# Reading a minibinder interface, one side chain at a time

Our target was the ascorbate-specific PTS system EIIA component from Actinomycetota.

Target sequence: MSLRRLAEAFADNSIRVKAAALDREHAIELAGDLLVASGRTTPEYTASMVDVLDSHGPYFVIAPGIALAHAKPSEFVLSTGLSLLTLAEPIVFGNDANDPVELVFGLCAIDHNSHIEMLAELSTLLSDNDAVNILLNAGDTEQIRSIFE

Starting minibinder sequence: GLERVLELIIEFGEQLIERTERVIGNPSKRDVELFKWAVDVIRGYLAASEEPDEPVARELYRKLKRVLRRAERLLARMQRRYEELERERRRQ

Structure prediction before any mutation:
Amino acid sequence: MSLRRLAEAFADNSIRVKAAALDREHAIELAGDLLVASGRTTPEYTASMVDVLDSHGPYFVIAPGIALAHAKPSEFVLSTGLSLLTLAEPIVFGNDANDPVELVFGLCAIDHNSHIEMLAELSTLLSDNDAVNILLNAGDTEQIRSIFE
Amino acid sequence: GLERVLELIIEFGEQLIERTERVIGNPSKRDVELFKWAVDVIRGYLAASEEPDEPVARELYRKLKRVLRRAERLLARMQRRYEELERERRRQ
């Protein structure tokens, strides 16, 4: 997997470090709004992510401390990409095995194939223990971006 | 195209297997959960798709199914190893 694809997936303004989120809904809103700020989606995509939270919230948690939030591909997605929110305080998403969450990724995709490609890229990143330790401990966005550059 | 997507997912699955083989003797909880999630990604793709009629794509699709089966066997081994390590920790 090329680190260049991950660098492109995390466009400018797609990462926020040590965010203060009130609960899982607020964390999802913040992660979705980073996709808006980075030019990937319209605000309606954030609303779509929040709308599925009650039914999908525990399933967003994919590993200890790590949530991945997304909604179905739609007209609200302008390009495929990722956002990352690291949390100042861990948040319970409702997944007994993996709570509490410290990292929240947002994912948007223009279609099913690009969705799968992005999941594959993200899985490769998250399988690298050194990369995840940087994500969990970073004090600023430059430390996180150093993983890709 | 469909061929390129299948090639990408196959490469992903093969790299995932290789990384997992390197840690299988002493897997962390994160190793297990991420590998499980990654296997589910491949499984979900295959469940949502049909075997293509075009011969090259069809052969790639069948190769992806073989990669999935190998990944599933490796996941089962990793889960058993993790459970063994957890039992040892509880006895100490």
């Amino acid at each position: 997997m090329s680190l260049r694809r991950l660098a492109e997936a995390f466009a400018d303004n797609s990462i926020r470090v040590k965010a203060a989120a009130l609960d899982r809904e607020h964390a999802i809103e913040l992660a979705g709004d980073l996709l808006v700020a980075s030019g990937r989606t319209t605000p309606e995509y954030t609303a779509s992510m929040v709308d599925v939270l009650d039914s999908h919230g525990p399933y967003f948690v994919i590993a200890p401390g790590i949530a991945l939030a997304h909604a179905k591909p739609s007209e609200f997605v302008l390009s495929t990409g990722l956002s990352l929110l690291t949390l100042a305080e861990p948040i319970v998403f409702g997944n007994d095995a993996n709570d509490p969450v410290e990292l929240v990724f947002g994912l948007c995709a223009i279609d099913h194939n690009s969705h799968i490609e992005m999941l594959a890229e993200l899985s490769t990143l998250l399988s690298d223990n050194d990369a995840v330790n940087i994500l969990l401990n970073a004090g600023d966005t430059e430390q996180i971006r150093s993983i890709f550059e | 195209g469909l061929e390129r997507v299948l090639e990408l997912i196959i490469e992903f699955g093969e790299q995932l297997i290789e990384r997992t083989e390197r840690v299988i003797g002493n897997p962390s909880k994160r190793d297990v959960e991420l590998f499980k999630w990654a296997v589910d990604v491949i499984r979900g793709y295959l469940a949502a798709s049909e075997e293509p009629d075009e011969p090259v794509a069809r052969e790639l699709y069948r190769k992806l199914k073989r990669v999935l089966r190998r990944a599933e066997r490796l996941l089962a081994r990793m889960q058993r190893r993790y459970e063994e390590l957890e039992r040892e920790r509880r006895r100490q």

Every structure and every change in binding described here came from computation, and none was measured in an experiment.

## Along the target helix from H112 to S127

We began with I9→L, in the binder's first helix, where the isoleucine rested against target I116. The mutation was predicted to be harmless but no real help, so the starting design remained the incumbent, our best design so far. Leucine touched I116 too. Elsewhere, binder D31 gained a hydrogen bond to target N129, while binder R19 lost one to target S127. The two similar hydrophobic side chains probably did much the same job in this setting.

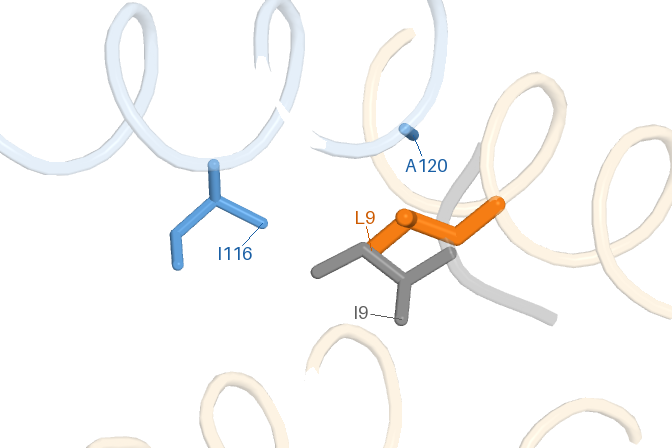
Binder I9→L beside target I116 and A120, with the old side chain in gray, the new one in orange and target residues in blue. The close-ups each come from a single predicted structure, whose polar contacts are dashed; the description keeps to bonds found in a majority of the models.

One position back, L8→E replaced a binder leucine that lay against target E117. Predicted affinity fell steeply, and the binder could no longer be placed reliably on the target. That left no new contacts to inspect, but the chemistry suggested a reason: the mutation removed a hydrophobic surface and brought a negative charge up to another glutamate.

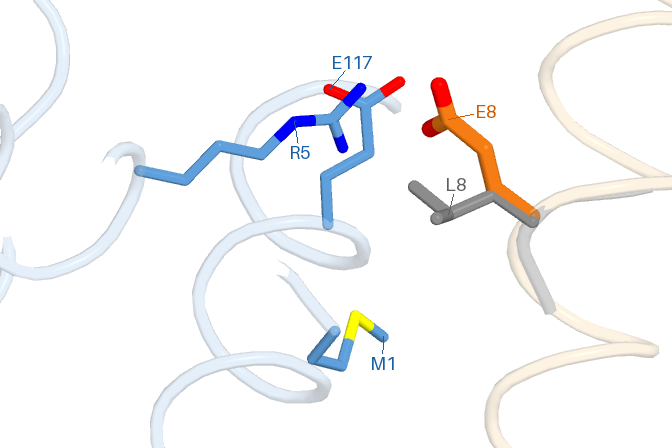
Binder L8→E with target M1, R5 and E117, the variant superimposed on the earlier design's pose.

Over in the binder's second helix, V41→A shortened a side chain that touched target L119. This was predicted to destabilize the complex severely, and no dependable arrangement of the two proteins emerged. Alanine may simply have been too short to reach L119, leaving a gap in the hydrophobic packing.

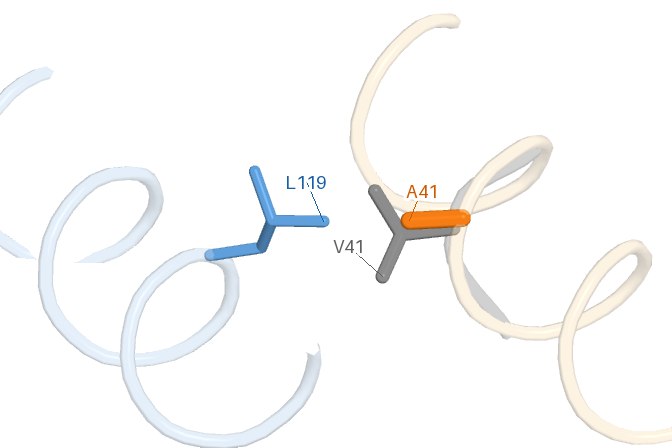
Binder V41→A with target L119, the variant superimposed on the earlier design's pose.

A turn away, W37→L exchanged the binder tryptophan that spanned target I62, L68, L119 and S123. The predicted effect was strongly negative, with the binding geometry left uncertain. The broad ring had reached a loop, a strand and a helix of the target at once. Leucine, though hydrophobic, presumably could not cover that much ground.

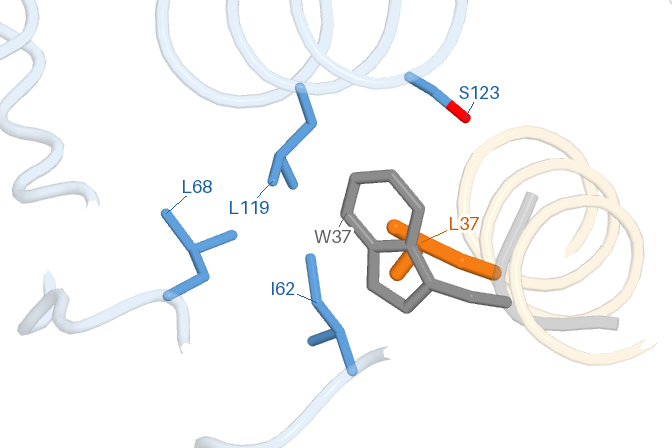
Binder W37→L among target I62, L68, L119 and S123.

Back in the first helix, R19→S altered a binder arginine that both leaned on target S127 and hydrogen-bonded to it. Predicted affinity fell, and the variant had no trustworthy placement. Serine could form hydrogen bonds in principle, but it probably lacked the length to make this one.

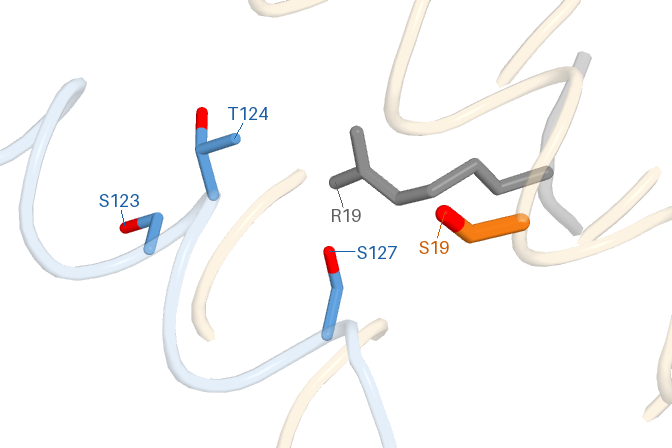
Binder R19→S near target S123, T124 and S127.

With Y45→S, the binder's second helix gave up an aromatic ring that sat against target H112 and I116. The mutation was predicted to be very harmful. No reliable complex was available to explain it, although a small hydroxyl group seemed unlikely to replace the ring's wide contact with that end of the target helix.

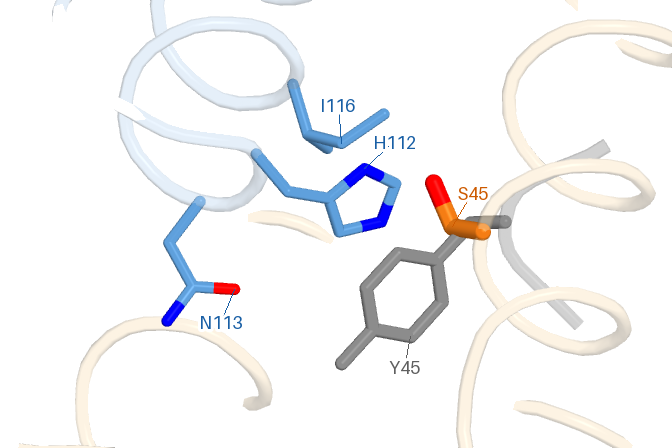
Binder Y45→S near target H112, N113 and I116.

## Around the margins of the interface

Still working from the starting design, we came to L16→I, at a position in the binder's first helix that had no persistent contact with the target. The predicted effect was negative, and the binder's position became uncertain. The contacts did not explain this. One possibility was that isoleucine, which branches close to the backbone, sat less comfortably in the helix.

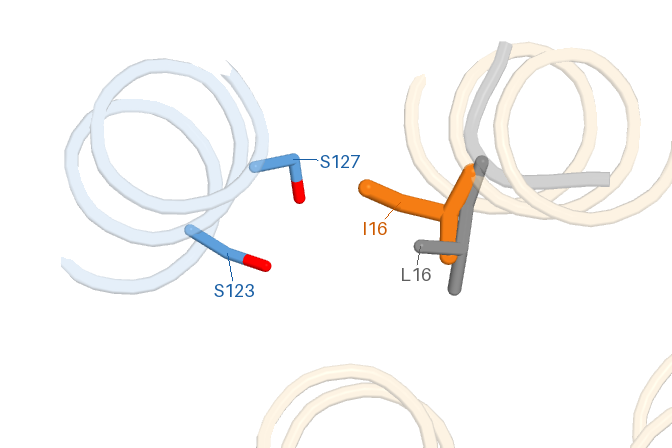
Binder L16→I with target S123 and S127.

Early in the binder's second helix, R30→P replaced an arginine that hydrogen-bonded to target N129 and touched V132. Predicted affinity dropped sharply, with no convincing way for the proteins to meet. We could not assume that the arginine's contacts were the reason. Proline lacks the backbone hydrogen used in helical bonding and restricts the chain's shape, so it may have disturbed the helix itself.

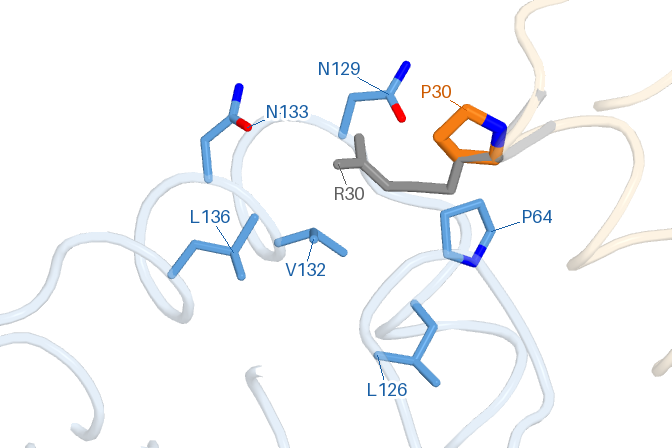
Binder R30→P with target P64, L126, N129, V132, N133 and L136, the variant superimposed on the earlier design's pose.

Next door, K29→V changed a binder lysine that lay along target P64 and donated a hydrogen bond to the backbone of A97. It was predicted to destabilize the complex, and the new contacts could not be assigned with confidence. Short, nonpolar valine had no side-chain donor to offer that target loop, which plausibly accounted for the loss.

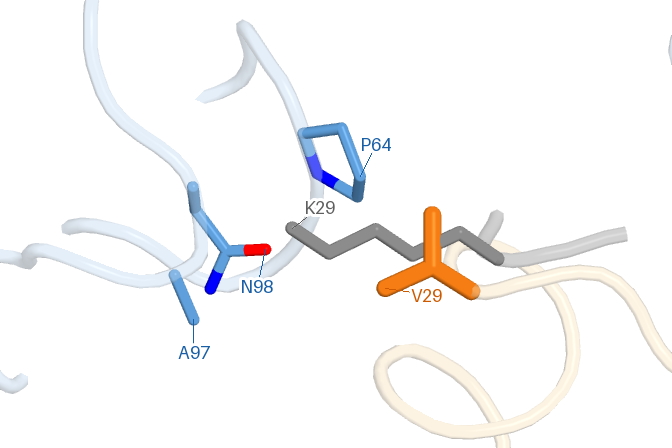
Binder K29→V beside target P64, A97 and N98.

In the binder loop after the second helix, S49→M replaced a serine that made no consistent contact with the target. Predicted affinity rose greatly, and this variant became the incumbent. The methionine made no consistent contact either. Instead, binder L8 now reached target I116, and binder Y45 gained a hydrogen bond to target H115. The benefit was probably indirect, perhaps through packing within the binder that adjusted how its helices met the target, but the contacts did not establish a mechanism.

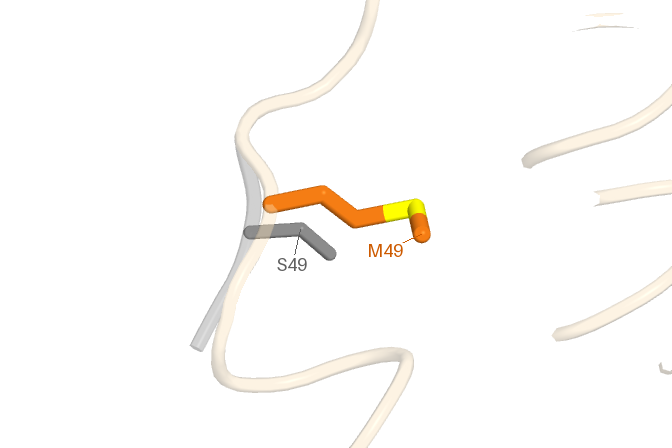
Binder S49→M, with the old binder superimposed on the new pose and no target residue near enough to be drawn.

## The patch around target S123

With M49 carried forward, the next mutation was R19→H. In this incumbent, binder R19 hydrogen-bonded to target S123, T124 and S127, and also rested on S127. The substitution was predicted to be highly harmful, and it left the docking unresolved. Histidine's shorter, stiffer and usually uncharged side chain probably could not span that cluster of hydroxyl groups as arginine had.

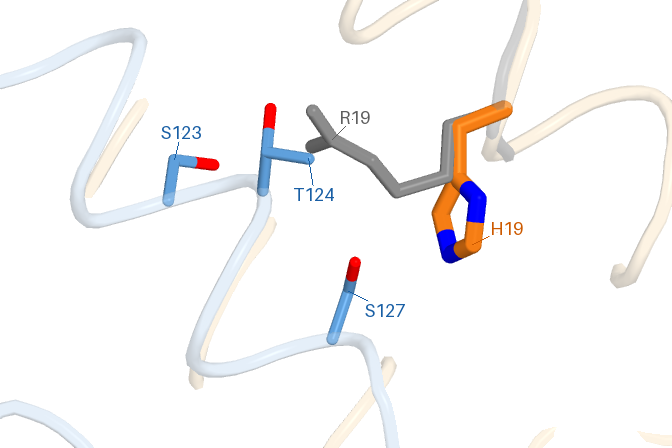
Binder R19→H with target S123, T124 and S127, the variant superimposed on the earlier design's pose.

W37→H put a different aromatic ring where the binder's tryptophan met target I62, L68, L119 and S123. Predicted affinity fell a long way, and no credible bound structure resulted. Histidine was smaller and more polar, a likely mismatch for this mostly hydrophobic patch. Taken with the leucine variant, it suggested that the site needed size and hydrophobic surface together.

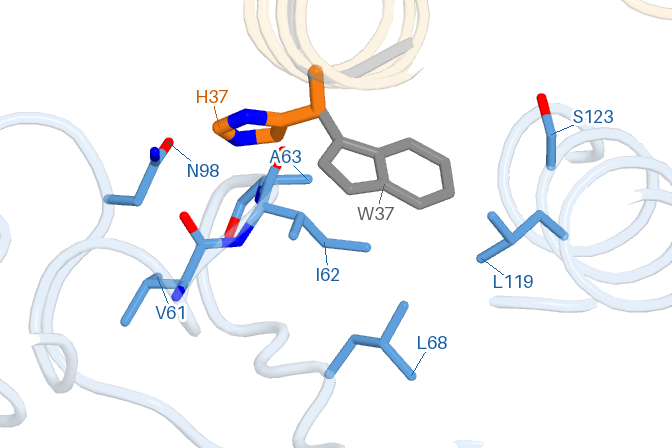
Binder W37→H with target V61, I62, A63, L68, N98, L119 and S123, the variant superimposed on the earlier design's pose.

L16→N returned to the binder leucine that had no lasting partner on the target. The predicted effect was positive, and N16 joined M49 in the incumbent. The asparagine formed a hydrogen bond to target S123, and binder F12 gained a contact with target L119. A polar amide seemed to suit the nearby serine hydroxyl, offering an interaction that neither leucine nor isoleucine could make with its side chain.

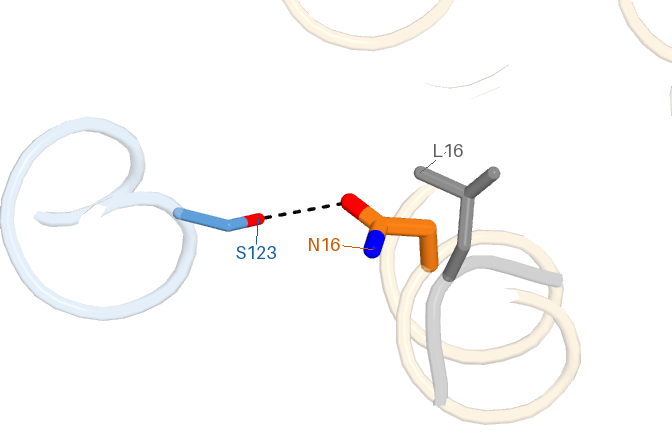
Binder L16→N beside target S123.

On that background, R19→Q brought an amide to the position where the binder's arginine bonded with target S123, T124 and S127. This was predicted to destabilize the complex greatly. Glutamine only grazed those residues, and binder L34 lost its contact with target S127. Binder Q15 picked up hydrogen bonds to target T124 and the backbone of A120, but these apparently did not make up for the arginine's network. Being polar did not seem to be enough without the reach.

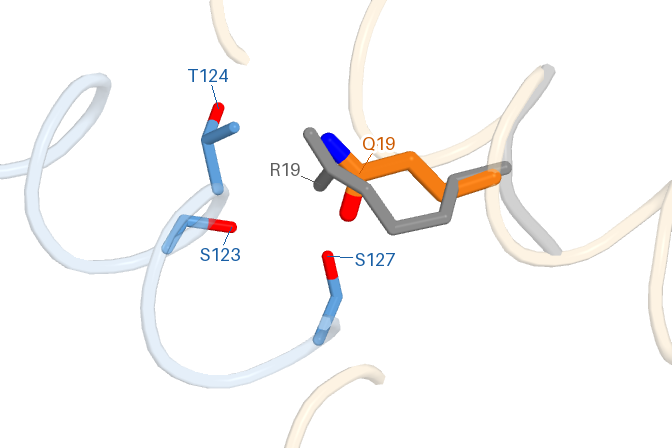
Binder R19→Q facing target S123, T124 and S127.

## The rim at target N129 and P64

R30→L revisited the binder arginine that hydrogen-bonded to target N129 and lay against V132. Predicted affinity was essentially unchanged, so the incumbent kept R30. Leucine made only glancing contact with target A63, P64, L126, N129 and V132. The arginine's interactions therefore looked dispensable, at least on this background. Since leucine fits readily into helices, the comparison also supported the idea that proline's cost had come from the backbone.

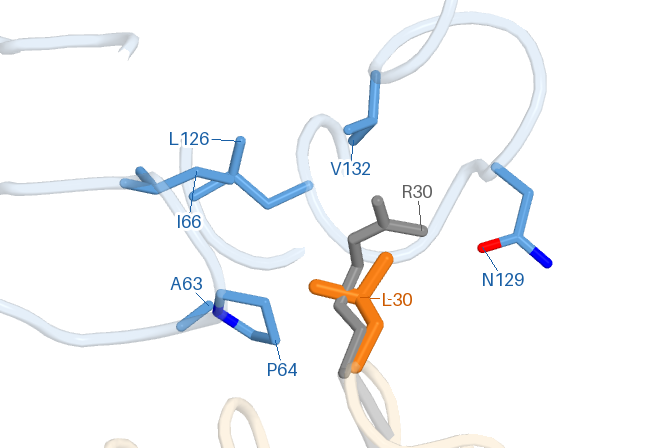
Binder R30→L with target A63, P64, I66, L126, N129 and V132.

K29→E reversed the charge of the binder lysine that now touched target P64 and A97 and bonded to the A97 backbone. The predicted effect was large and negative. Glutamate stayed against P64 but lost both interactions with A97. Like valine, it could not donate a hydrogen bond to a backbone carbonyl, and its negative charge may have been a further liability near that oxygen.

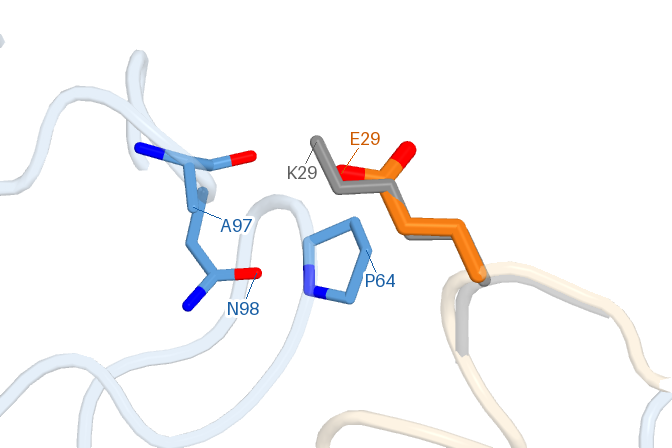
Binder K29→E beside target P64, A97 and N98.

## The contact face of the binder's first helix

R19→M placed a long, flexible, nonpolar side chain where the binder's arginine bonded to target S123, T124 and S127 and leaned on S127. The mutation was predicted to be harmful. Methionine lay against T124 and S127, but the hydrogen bonds were gone. Binder V5 also lost contact with target H112, as did binder L34 with target S127. Alongside serine, histidine and glutamine, this suggested that the position needed both length and a tip able to donate hydrogen bonds.

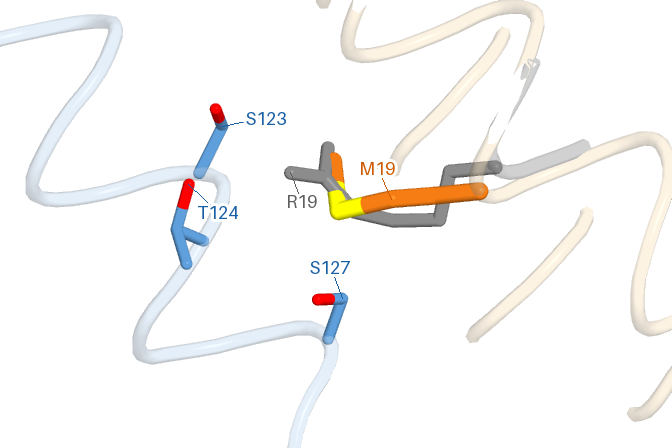
Binder R19→M facing target S123, T124 and S127.

I9→L then came up again, now in a binder carrying N16 and M49, with the isoleucine still resting on target I116. It was predicted to be helpful, and the variant became the incumbent. Leucine kept the I116 contact. Binder R4 gained a contact with target N113, and binder Y45 a hydrogen bond to target H112, while binder V5 let go of target H112 and binder F12 of target I116. The different branching may have allowed a small resettling at this end of the interface. Because the same mutation had been neutral in the starting design, its value seemed to depend on the rest of the binder, though we could not say which earlier change mattered.

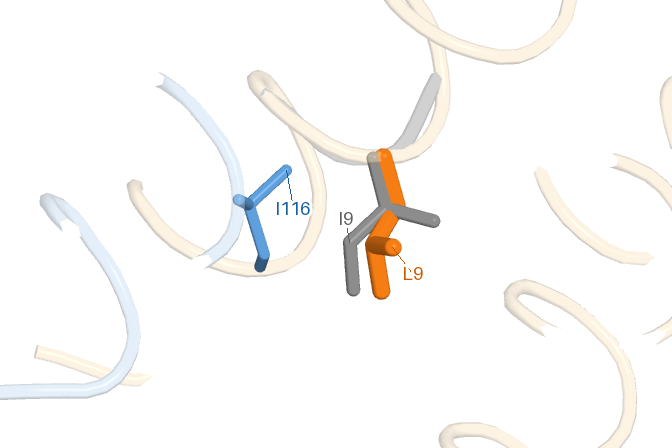
Binder I9→L beside target I116.

## The interface as a whole

The best design overall carried S49→M, L16→N and I9→L. Its predicted affinity was far above that of the starting design, and its interface was modelled with confidence.

Final minibinder sequence: GLERVLELLIEFGEQNIERTERVIGNPSKRDVELFKWAVDVIRGYLAAMEEPDEPVARELYRKLKRVLRRAERLLARMQRRYEELERERRRQ

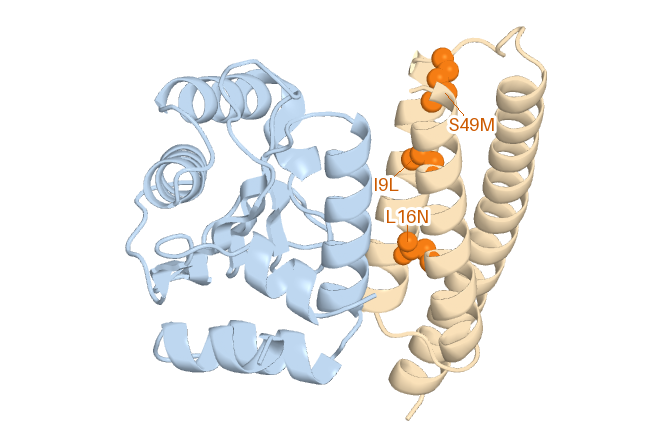
The whole final complex, with the target in pale blue, the binder in pale orange and the side chains that differ from the start as orange spheres.

So what did this target want from a binder? The predictions favored a hydrophobic face built from two helices. On the second helix, that meant the large ring of binder W37 across target I62, L68, L119 and S123, the branched V41 against target L119, and the aromatic Y45 against target H112 and I116, with hydrogen bonds to H112 and H115. On the first helix, it meant leucines at binder positions 8 and 9, both touching target I116. Binder F12, E33 and L34 also lined the interface, but no variant tested them.

Around that face, the predictions favored hydrogen-bonding groups of suitable length: binder N16 for target S123, binder R19 for target S123, T124 and S127, and binder K29 for the backbone of target A97. Binder position 30 was more forgiving and accepted leucine. Methionine was strongly favored at binder position 49, even without a steady contact of its own.

The predictions argued against smaller side chains at binder positions 37, 41 and 45, and against every replacement tried for R19 or K29. They also disfavored a negative charge facing target E117 or the A97 backbone, isoleucine at binder position 16, and proline at binder position 30.